The surface this binder covers is a mostly greasy patch on its target, a SnoaL-like polyketide cyclase. Several loops and one stretch of helix form this patch, and exposed backbone between the nonpolar side chains offers places for hydrogen bonds. The binder is a nanobody, a single antibody domain that reaches the target mainly through its three CDR loops. All structures here are modelled, and whether an edit helps, hurts or leaves binding unchanged is likewise a computed verdict, not a measurement.

Target sequence: MTTPAELAERARQRWNAGDLPGYLELYAEDLRFHGVEPGPMDKAAVAAFYGQFWSAMGAPGRPNPHLEFHQQLTDGDMFACRFVVSGEHHGDFMGVPATGRPYEIGGVTIMRFRGDQVVERWTTADFLGLMVQLGAVPAPAMA

Starting binder sequence: QVQLQESGGGLVQAGGSLRLSCAASGNTLGLFILGWYRQAPGKEREFVAAINYLGSPKYADSVKGRFTISRDNAKNTVYLQMNSLKPEDTAVYYCASFFTDYWGQGTQVTVSS

Structure prediction before any mutation:
């Protein structure tokens, strides 16, 4: 039986191979994806979001951003990891015009599986750090 | 934590106009993209419009050309100007924060024929 960690790793490999349709096979048709839009995104919204992300934020010479998994935890039908996504800002993303700057986004995600597919995912990604790196907002004043 | 408070809803005749306001407070991430969603009785909540901190707007196809979203960063307030209103625009309108999933309480818009 393929474990949640093995399924997530297969999806990561498809992502890094530039295969977005193959990556999206990770998700069930009734997917609920949290952490970007208010309320959950369905599978179509996730596909659109990642399509926009890839079109603007891919690694040099690649269609895809580069995706790493680090600390990983599995408990039953749940998989969680700390991830890092990186690339260059070469197109419009979230209304921010291309800057040409490299970026790196760290985050944590939790995936609940049903069989071989994710039915719900909760992601907390450092989008503030991204917007600071892109110059879209000033760095927070820390003292 | 983000706090969102809508105002400006009410009853209006078809073809009329209303302006909704969303007063916001919170961290920079929570205020970066603010949007309007609406929910009519018996229907799912649907996207209406959103605007990022730089003033770049997005609209649902059903409202393009009729609704205008804007923001005043000095006041942390987002506005939805709704023109040429139709009975199908009747809904509770919610202000919402991207990334943080905070929602306002909603404001009722009713468009009579």
């Amino acid at each position: 039986m393929t474990t949640p960690a093995e399924l997530a790793e297969r999806a990561r490999q498809r992502w890094n191979a530039g295969d977005l349709p193959g990556y999206l096979e990770l998700y069930a048709e009734d997917l609920r994806f949290h952490g970007v839009e208010p309320g959950p995104m369905d599978k179509a919204a996730v596909a659109a979001f990642y399509g926009q992300f890839w079109s603007a934020m891919g690694a040099p010479g690649r269609p895809n951003p580069h995706l790493e998994f680090h600390q990983q935890l599995t408990d039953g039908d749940m998989f969680a990891c700390r991830f890092v996504v990186s690339g260059e800002h070469h197109g419009d993303f979230m209304g921010v015009p291309a800057t040409g700057r490299p970026y790196e986004i760290g985050g944590v995600t939790i995936m609940r599986f049903r069989g071989d597919q994710v039915v719900e995912r909760w992601t907390t990604a450092d989008f503030l750090g991204l917007m600071v790196q892109l110059g879209a907002v000033p760095a927070p004043a820390m003292a | 934590q983000v706090q969102l408070q809508e105002s400006g809803g009410g009853l209006v005749q078809a073809g009329g106009s209303l302006r909704l306001s969303c007063a916001a407070s919170g961290n920079t991430l929570g205020l970066f993209i603010l949007g309007w969603y609406r929910q009519a009785p018996g229907k799912e909540r649907e996207f209406v419009a959103a605007i990022n901190y730089l003033g770049s707007p997005k609209y649902a196809d059903s409202v393009k050309g009729r609704f205008t979203i804007s923001r005043d960063n000095a006041k942390n307030t987002v506005y939805l100007q709704m023109n040429s209103l139709k009975p199908e625009d009747t809904a509770v309108y919610y202000c919402a924060s991207f990334f943080t999933d905070y929602w306002g309480q909603g404001t009722q818009v009713t468009v009579s024929s």

Numbering simply counts along each chain, not by an antibody scheme. On the target, the helical part of the site is Phe127, Leu128 and Met131. The loops contribute Gly35 to Gly39, Met94 to Val96, and Ala136 to Pro138. In the starting model, binder CDR1 lies against the helix, Met94 and Val137. CDR2 covers Val96, Ala136 and Val137, and its Asn52 side chain hydrogen-bonds to target backbone at Met94 and Gly95. CDR3 runs along the Val36 to Gly39 loop, where framework residues Tyr37 and Trp103 also meet Pro38. Each step below tries its edit on the parent, the best design so far.

## Step 1: Leu29→Ser

Binder residue 29 is in CDR1. Leu29 rests against target Phe127 and Leu128, and the edit replaces its greasy side chain with a small polar one.

The predicted effect is positive, and Ser29 enters the parent. The new side chain keeps only a slight contact with Leu128. The contacts do not explain the gain, since the model shows less packing here than before.

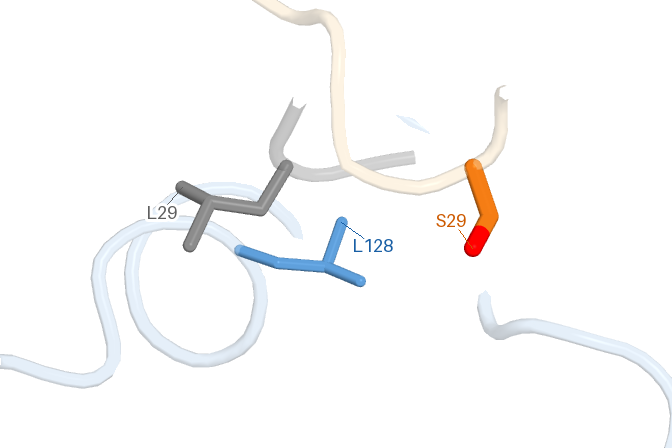
Leu29→Ser near target Leu128, with the old binder laid onto the new pose; the old side chain is gray, the new one orange and the target blue. Only one of the repeated predictions is pictured each time, with dashes for its possible hydrogen bonds; a bond that most other predictions lack is treated as absent in the text.

## Step 2: Phe98→Trp

Phe98, in CDR3, sits against target Glu37 and Pro38. The edit exchanges one aromatic ring system for a larger one.

Predicted binding is stronger, so Trp98 joins Ser29 in the parent. Trp98 still meets Glu37 and Pro38 and now also reaches Val36 and Met94. The larger aromatic surface probably suits this nonpolar stretch.

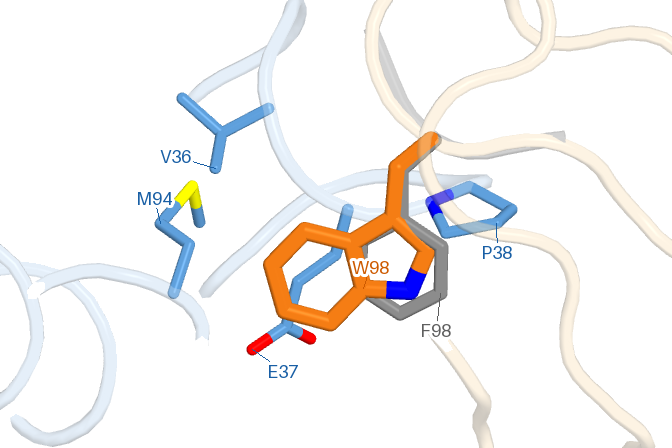
Phe98→Trp beside target Val36, Glu37, Pro38 and Met94.

## Step 3: Asp101→Phe

Asp101, near the end of CDR3, uses its side chain to hydrogen-bond to the target backbone at Gly39. The edit puts a large, uncharged aromatic ring in its place.

This edit is predicted to be highly damaging, and the parent keeps Asp101. Phe101 packs against Gly35, Val36, Glu37 and Pro38 but cannot make the side-chain hydrogen bond. Losing that polar contact likely costs more than the added packing returns.

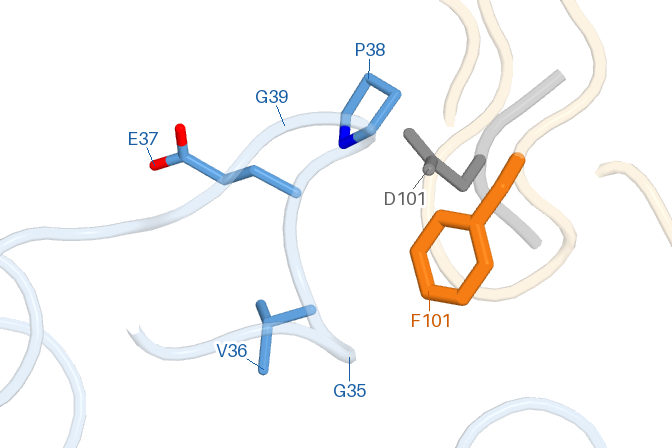
Asp101→Phe beside target Gly35, Val36, Glu37, Pro38 and Gly39.

## Step 4: Leu54→Val

In CDR2, Leu54 fits against target Val96 and Ala136. Valine is also greasy, but a little smaller.

The edit is predicted to destabilize the complex strongly, so Leu54 stays. Val54 loses Val96 and only grazes Ala136. The shorter side chain probably fills this spot less well.

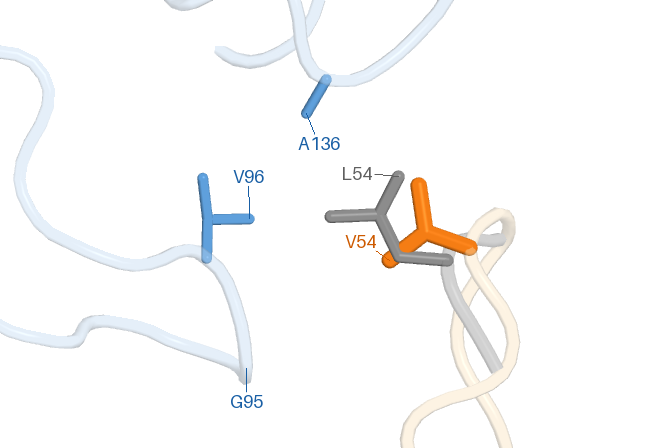
Leu54→Val beside target Gly95, Val96 and Ala136.

## Step 5: Ser97→Arg

Ser97 is a small CDR3 residue that makes a light contact with target Pro38. The edit introduces a long, positively charged side chain.

Predicted binding is much weaker, and the parent is unchanged. The model does not settle on a reliable placement for the variant, so its new contacts cannot be read. The added bulk may be hard to fit here.

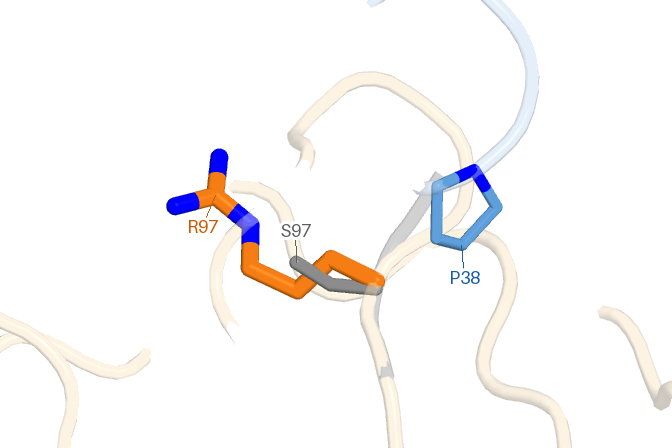
Ser97→Arg near target Pro38, with the variant laid onto the earlier design's pose.

## Step 6: Tyr53→Arg

Tyr53, in CDR2, lies against target Val137 and Pro138. The edit trades its aromatic ring for a flexible, charged chain.

The predicted effect is negative, though less severe than in the previous step, and Tyr53 stays. Arg53 keeps Val137 but loses Pro138, while neighboring Leu54 loses its contact with Val96. A charged group is probably a poor match for this greasy surface.

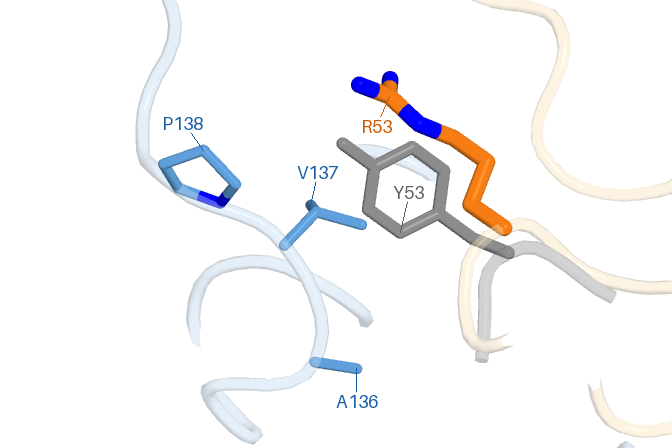
Tyr53→Arg beside target Ala136, Val137 and Pro138.

## Step 7: Ser97→Asn

This step returns to Ser97 and its light touch on target Pro38. Asparagine is polar like serine, but larger, and it carries no charge.

The edit is predicted to be severely damaging, and Ser97 remains. Again the model gives no dependable placement from which to read contacts. As with arginine, the likeliest difficulty is size, since this edit adds no charge.

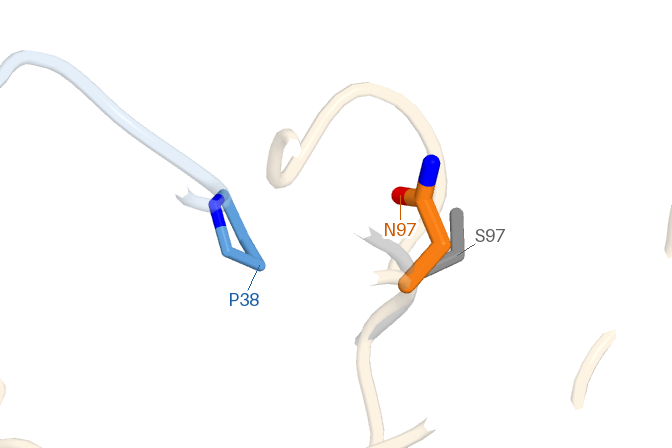
Ser97→Asn near target Pro38, with the variant laid onto the earlier design's pose.

## Step 8: Trp98→Asn

Trp98 of the parent spans target Val36, Glu37, Pro38 and Met94. The edit replaces it with a much smaller, polar side chain.

Predicted binding drops sharply, so the parent retains Trp98. No trustworthy arrangement emerges for Asn98, and its contacts remain unknown. Losing a broad aromatic surface is the likely reason.

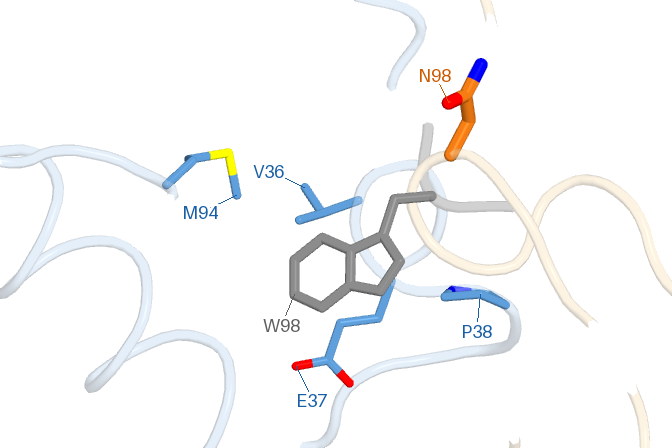
Trp98→Asn near target Val36, Glu37, Pro38 and Met94, with the variant laid onto the earlier design's pose.

## Step 9: Tyr53→Met and Phe99→Lys

Two edits come together. Tyr53 covers target Val137 and Pro138. Phe99, in CDR3, packs against Val36, Met94 and Phe127, while its backbone hydrogen-bonds to the backbone of Val36. Methionine keeps position 53 nonpolar; lysine brings a positive charge to position 99.

Together they are predicted to destabilize the complex strongly, and neither is kept. The model is too uncertain to show new contacts for either residue. A charge in place of the Phe99 ring is a plausible problem, but the pair does not reveal how much each edit contributes.

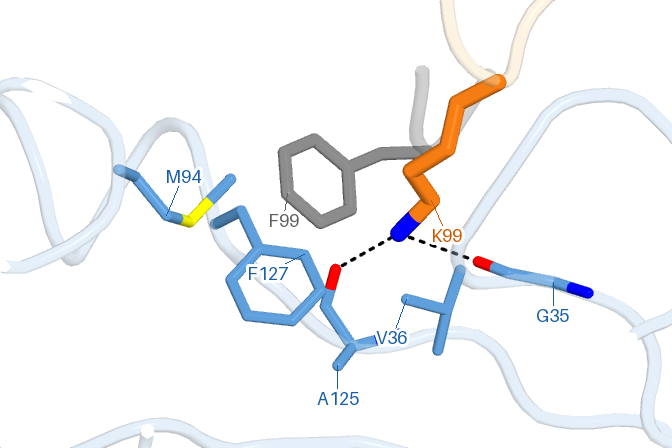
Phe99→Lys beside target Gly35, Val36, Met94, Ala125 and Phe127.

## Step 10: Gly30→Ile and Pro57→Ala

Again two edits arrive at once. Gly30, in CDR1, only brushes target Leu128, and the edit gives it a branched, greasy side chain. Pro57, in CDR2, has no steady contact with the target, and alanine is smaller.

The pair is predicted to be advantageous, and both edits enter the parent beside Ser29 and Trp98. Ile30 now packs against Val137 and Pro138, while Ala57 still has no steady target contact. New nonpolar packing by Ile30 may account for the gain, but the edits are not tested separately here.

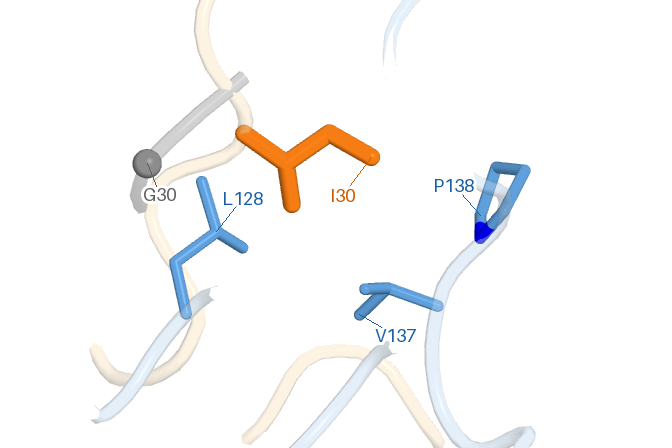
Gly30→Ile beside target Leu128, Val137 and Pro138.

## Step 11: Phe32→Tyr and Phe99→Trp

Phe32, in CDR1, packs against target Val96, Met131, Ala136 and Val137. Phe99 covers Val36, Met94 and Phe127 and makes its backbone hydrogen bond to Val36. One edit adds a hydroxyl to a ring; the other enlarges one.

The predicted effect is strongly negative, and both phenylalanines stay. Tyr32 gains a side-chain hydrogen bond to the backbone of Met94 but loses Val96 and Ala136. Trp99 keeps the earlier contacts and adds Leu128 and Met131, while nearby Trp98 loses Met94. The contact changes are mixed and do not clearly explain so large a drop, nor can it be assigned to either edit.

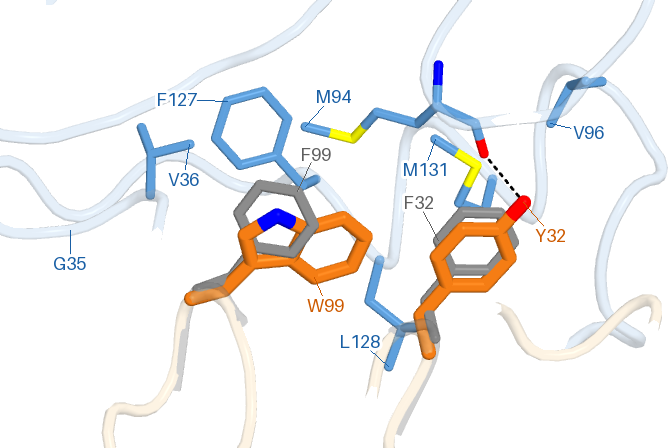
Phe32→Tyr and Phe99→Trp beside target Gly35, Val36, Met94, Val96, Phe127, Leu128 and Met131.

## Step 12: Ala96→Asn

Ala96, at the start of CDR3, sits against target Pro38. The edit makes this small, nonpolar residue larger and polar.

Asn96 is predicted to be very damaging, and the parent keeps Ala96. The modelled placement is not reliable enough to describe new contacts. A bigger, polar group probably suits the space beside proline poorly.

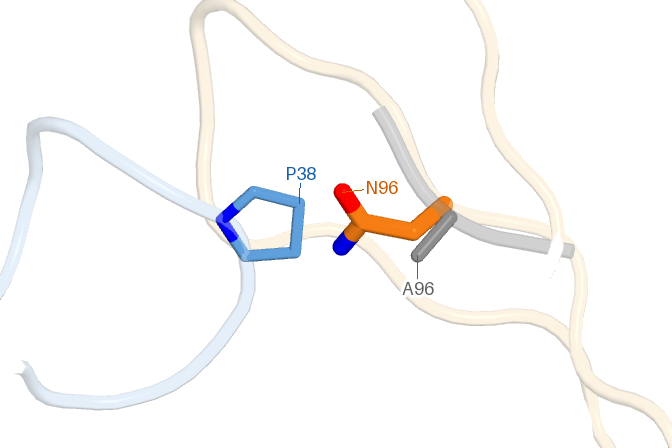
Ala96→Asn near target Pro38.

## Step 13: Ile30→Pro and Tyr53→His

Ile30 and Tyr53 both pack against target Val137 and Pro138. The first edit brings in a rigid proline, the second a smaller, more polar ring.

Predicted binding is far weaker with the two together, and the parent stands. Pro30 has no steady contact with the target. His53 hydrogen-bonds through its side chain to the backbone of Ala136 and still meets Val137, but it loses Pro138, and Leu54 loses Ala136. The reduced nonpolar packing is a likely cause, though the separate shares are unknown.

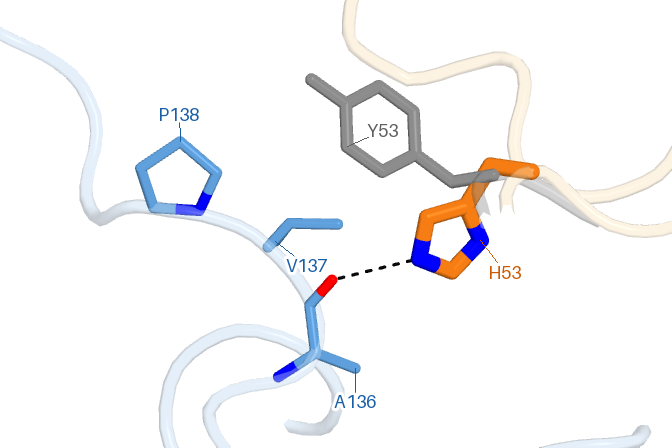
Tyr53→His beside target Ala136, Val137 and Pro138.

## Step 14: Tyr53→Gln

Here Tyr53, with its contacts to target Val137 and Pro138, is edited alone. Glutamine is polar, uncharged and has no ring.

The edit is predicted to destabilize the complex strongly, so Tyr53 stays. Gln53 just grazes Val137, and Ile30 loses both Val137 and Pro138. A polar chain probably cannot replace the broad ring on this nonpolar surface.

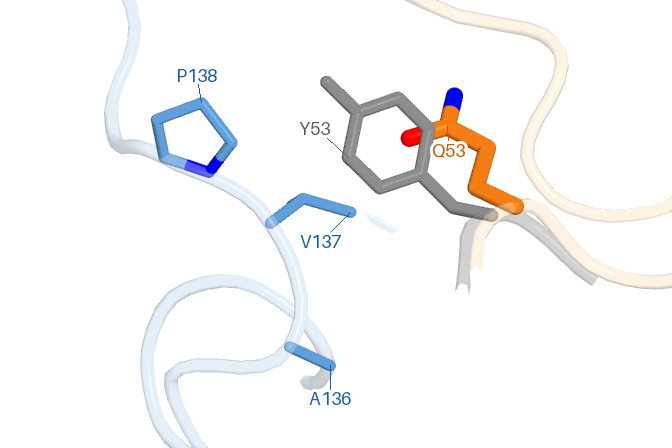
Tyr53→Gln beside target Ala136, Val137 and Pro138.

## Step 15: Ile30→Leu

Ile30 packs against target Val137 and Pro138. Leucine has the same number of carbons and is similarly greasy, but branches at a different point.

Predicted binding is weaker, if less dramatically than in the previous step, and Ile30 stays. Leu30 turns up against Leu128 instead of Val137 and Pro138. Since greasiness barely changes, side-chain shape is the likelier cause.

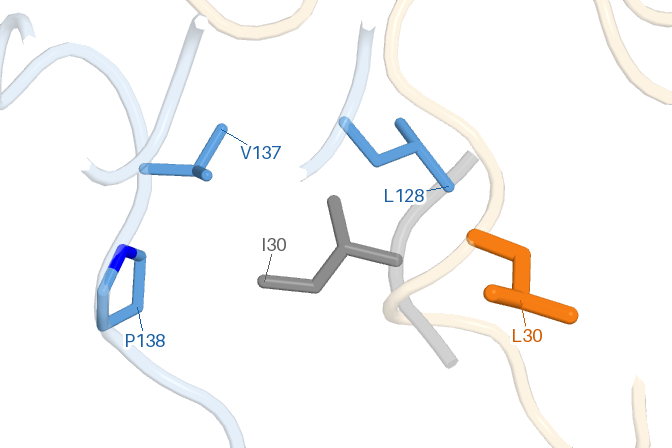
Ile30→Leu beside target Leu128, Val137 and Pro138.

## Step 16: Asn52→Ser

Asn52, in CDR2, makes a side-chain hydrogen bond to the target backbone at Met94. Serine is also polar, but shorter.

The predicted effect is strongly negative, and Asn52 is retained. Ser52 has only a faint contact with Met94 and no hydrogen bond. Ile30 also loses Val137 and Pro138, and Phe32 loses Val96. Serine is probably too short to replace asparagine here.

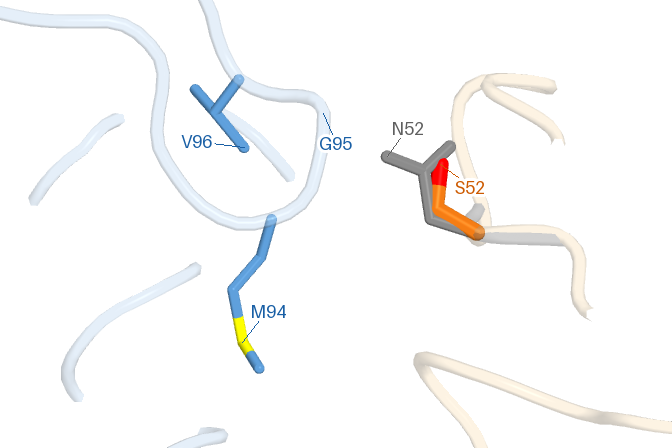
Asn52→Ser beside target Met94, Gly95 and Val96.

## The final design

The best design is the parent from step 10, carrying Ser29, Ile30, Ala57 and Trp98. Its predicted binding is much stronger than that of the starting design, and its modelled interface is confident.

Final binder sequence: QVQLQESGGGLVQAGGSLRLSCAASGNTSILFILGWYRQAPGKEREFVAAINYLGSAKYADSVKGRFTISRDNAKNTVYLQMNSLKPEDTAVYYCASWFTDYWGQGTQVTVSS

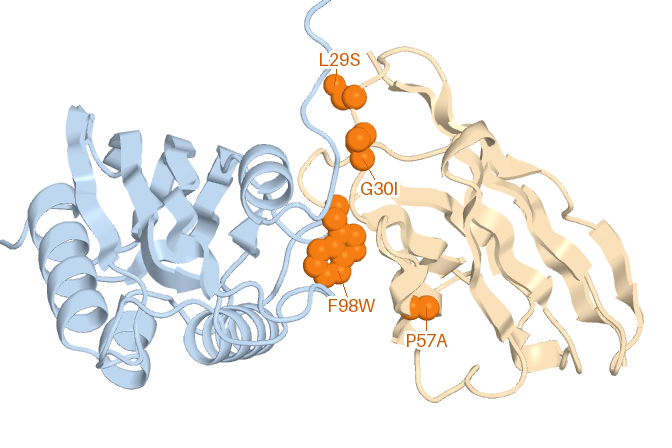
The whole final complex, with the target pale blue, the binder pale orange and the side chains that differ from the start shown as orange spheres.

## What this target wants from a binder

The predictions favor nonpolar side chains of the right size, held in place by a few specific hydrogen bonds. Around target Val137 and Pro138, they favor a tyrosine at binder position 53: arginine and glutamine both do worse alone, and methionine and histidine fail only in pairs, so their own effects are less certain. Isoleucine at 30 looks suited to the same patch, and leucine does not match it. Leu54 should keep its full length against Val96 and Ala136.

Along the Val36 to Pro38 loop, a large aromatic is favored at 98, with tryptophan ahead of phenylalanine and asparagine far behind. Positions 96 and 97 appear to need small residues, alanine and serine. Phenylalanine remains the safest choice at 32 and 99, although their alternatives are tested only in combination.

Two polar side chains deserve protection: Asn52, which bonds to the backbone of Met94, and Asp101, which bonds to the backbone of Gly39. Extra packing does not make up for losing the latter in the one replacement tried. Serine is favored over leucine at 29 for reasons the contacts leave open, and the value of Ala57 on its own is unknown. Ile33, Tyr37 and Trp103 also touch the target, but no edit tests them.

The main things to avoid are charged or polar replacements on the greasy patch, added bulk at 96 and 97, and judging an edit by its number of contacts alone.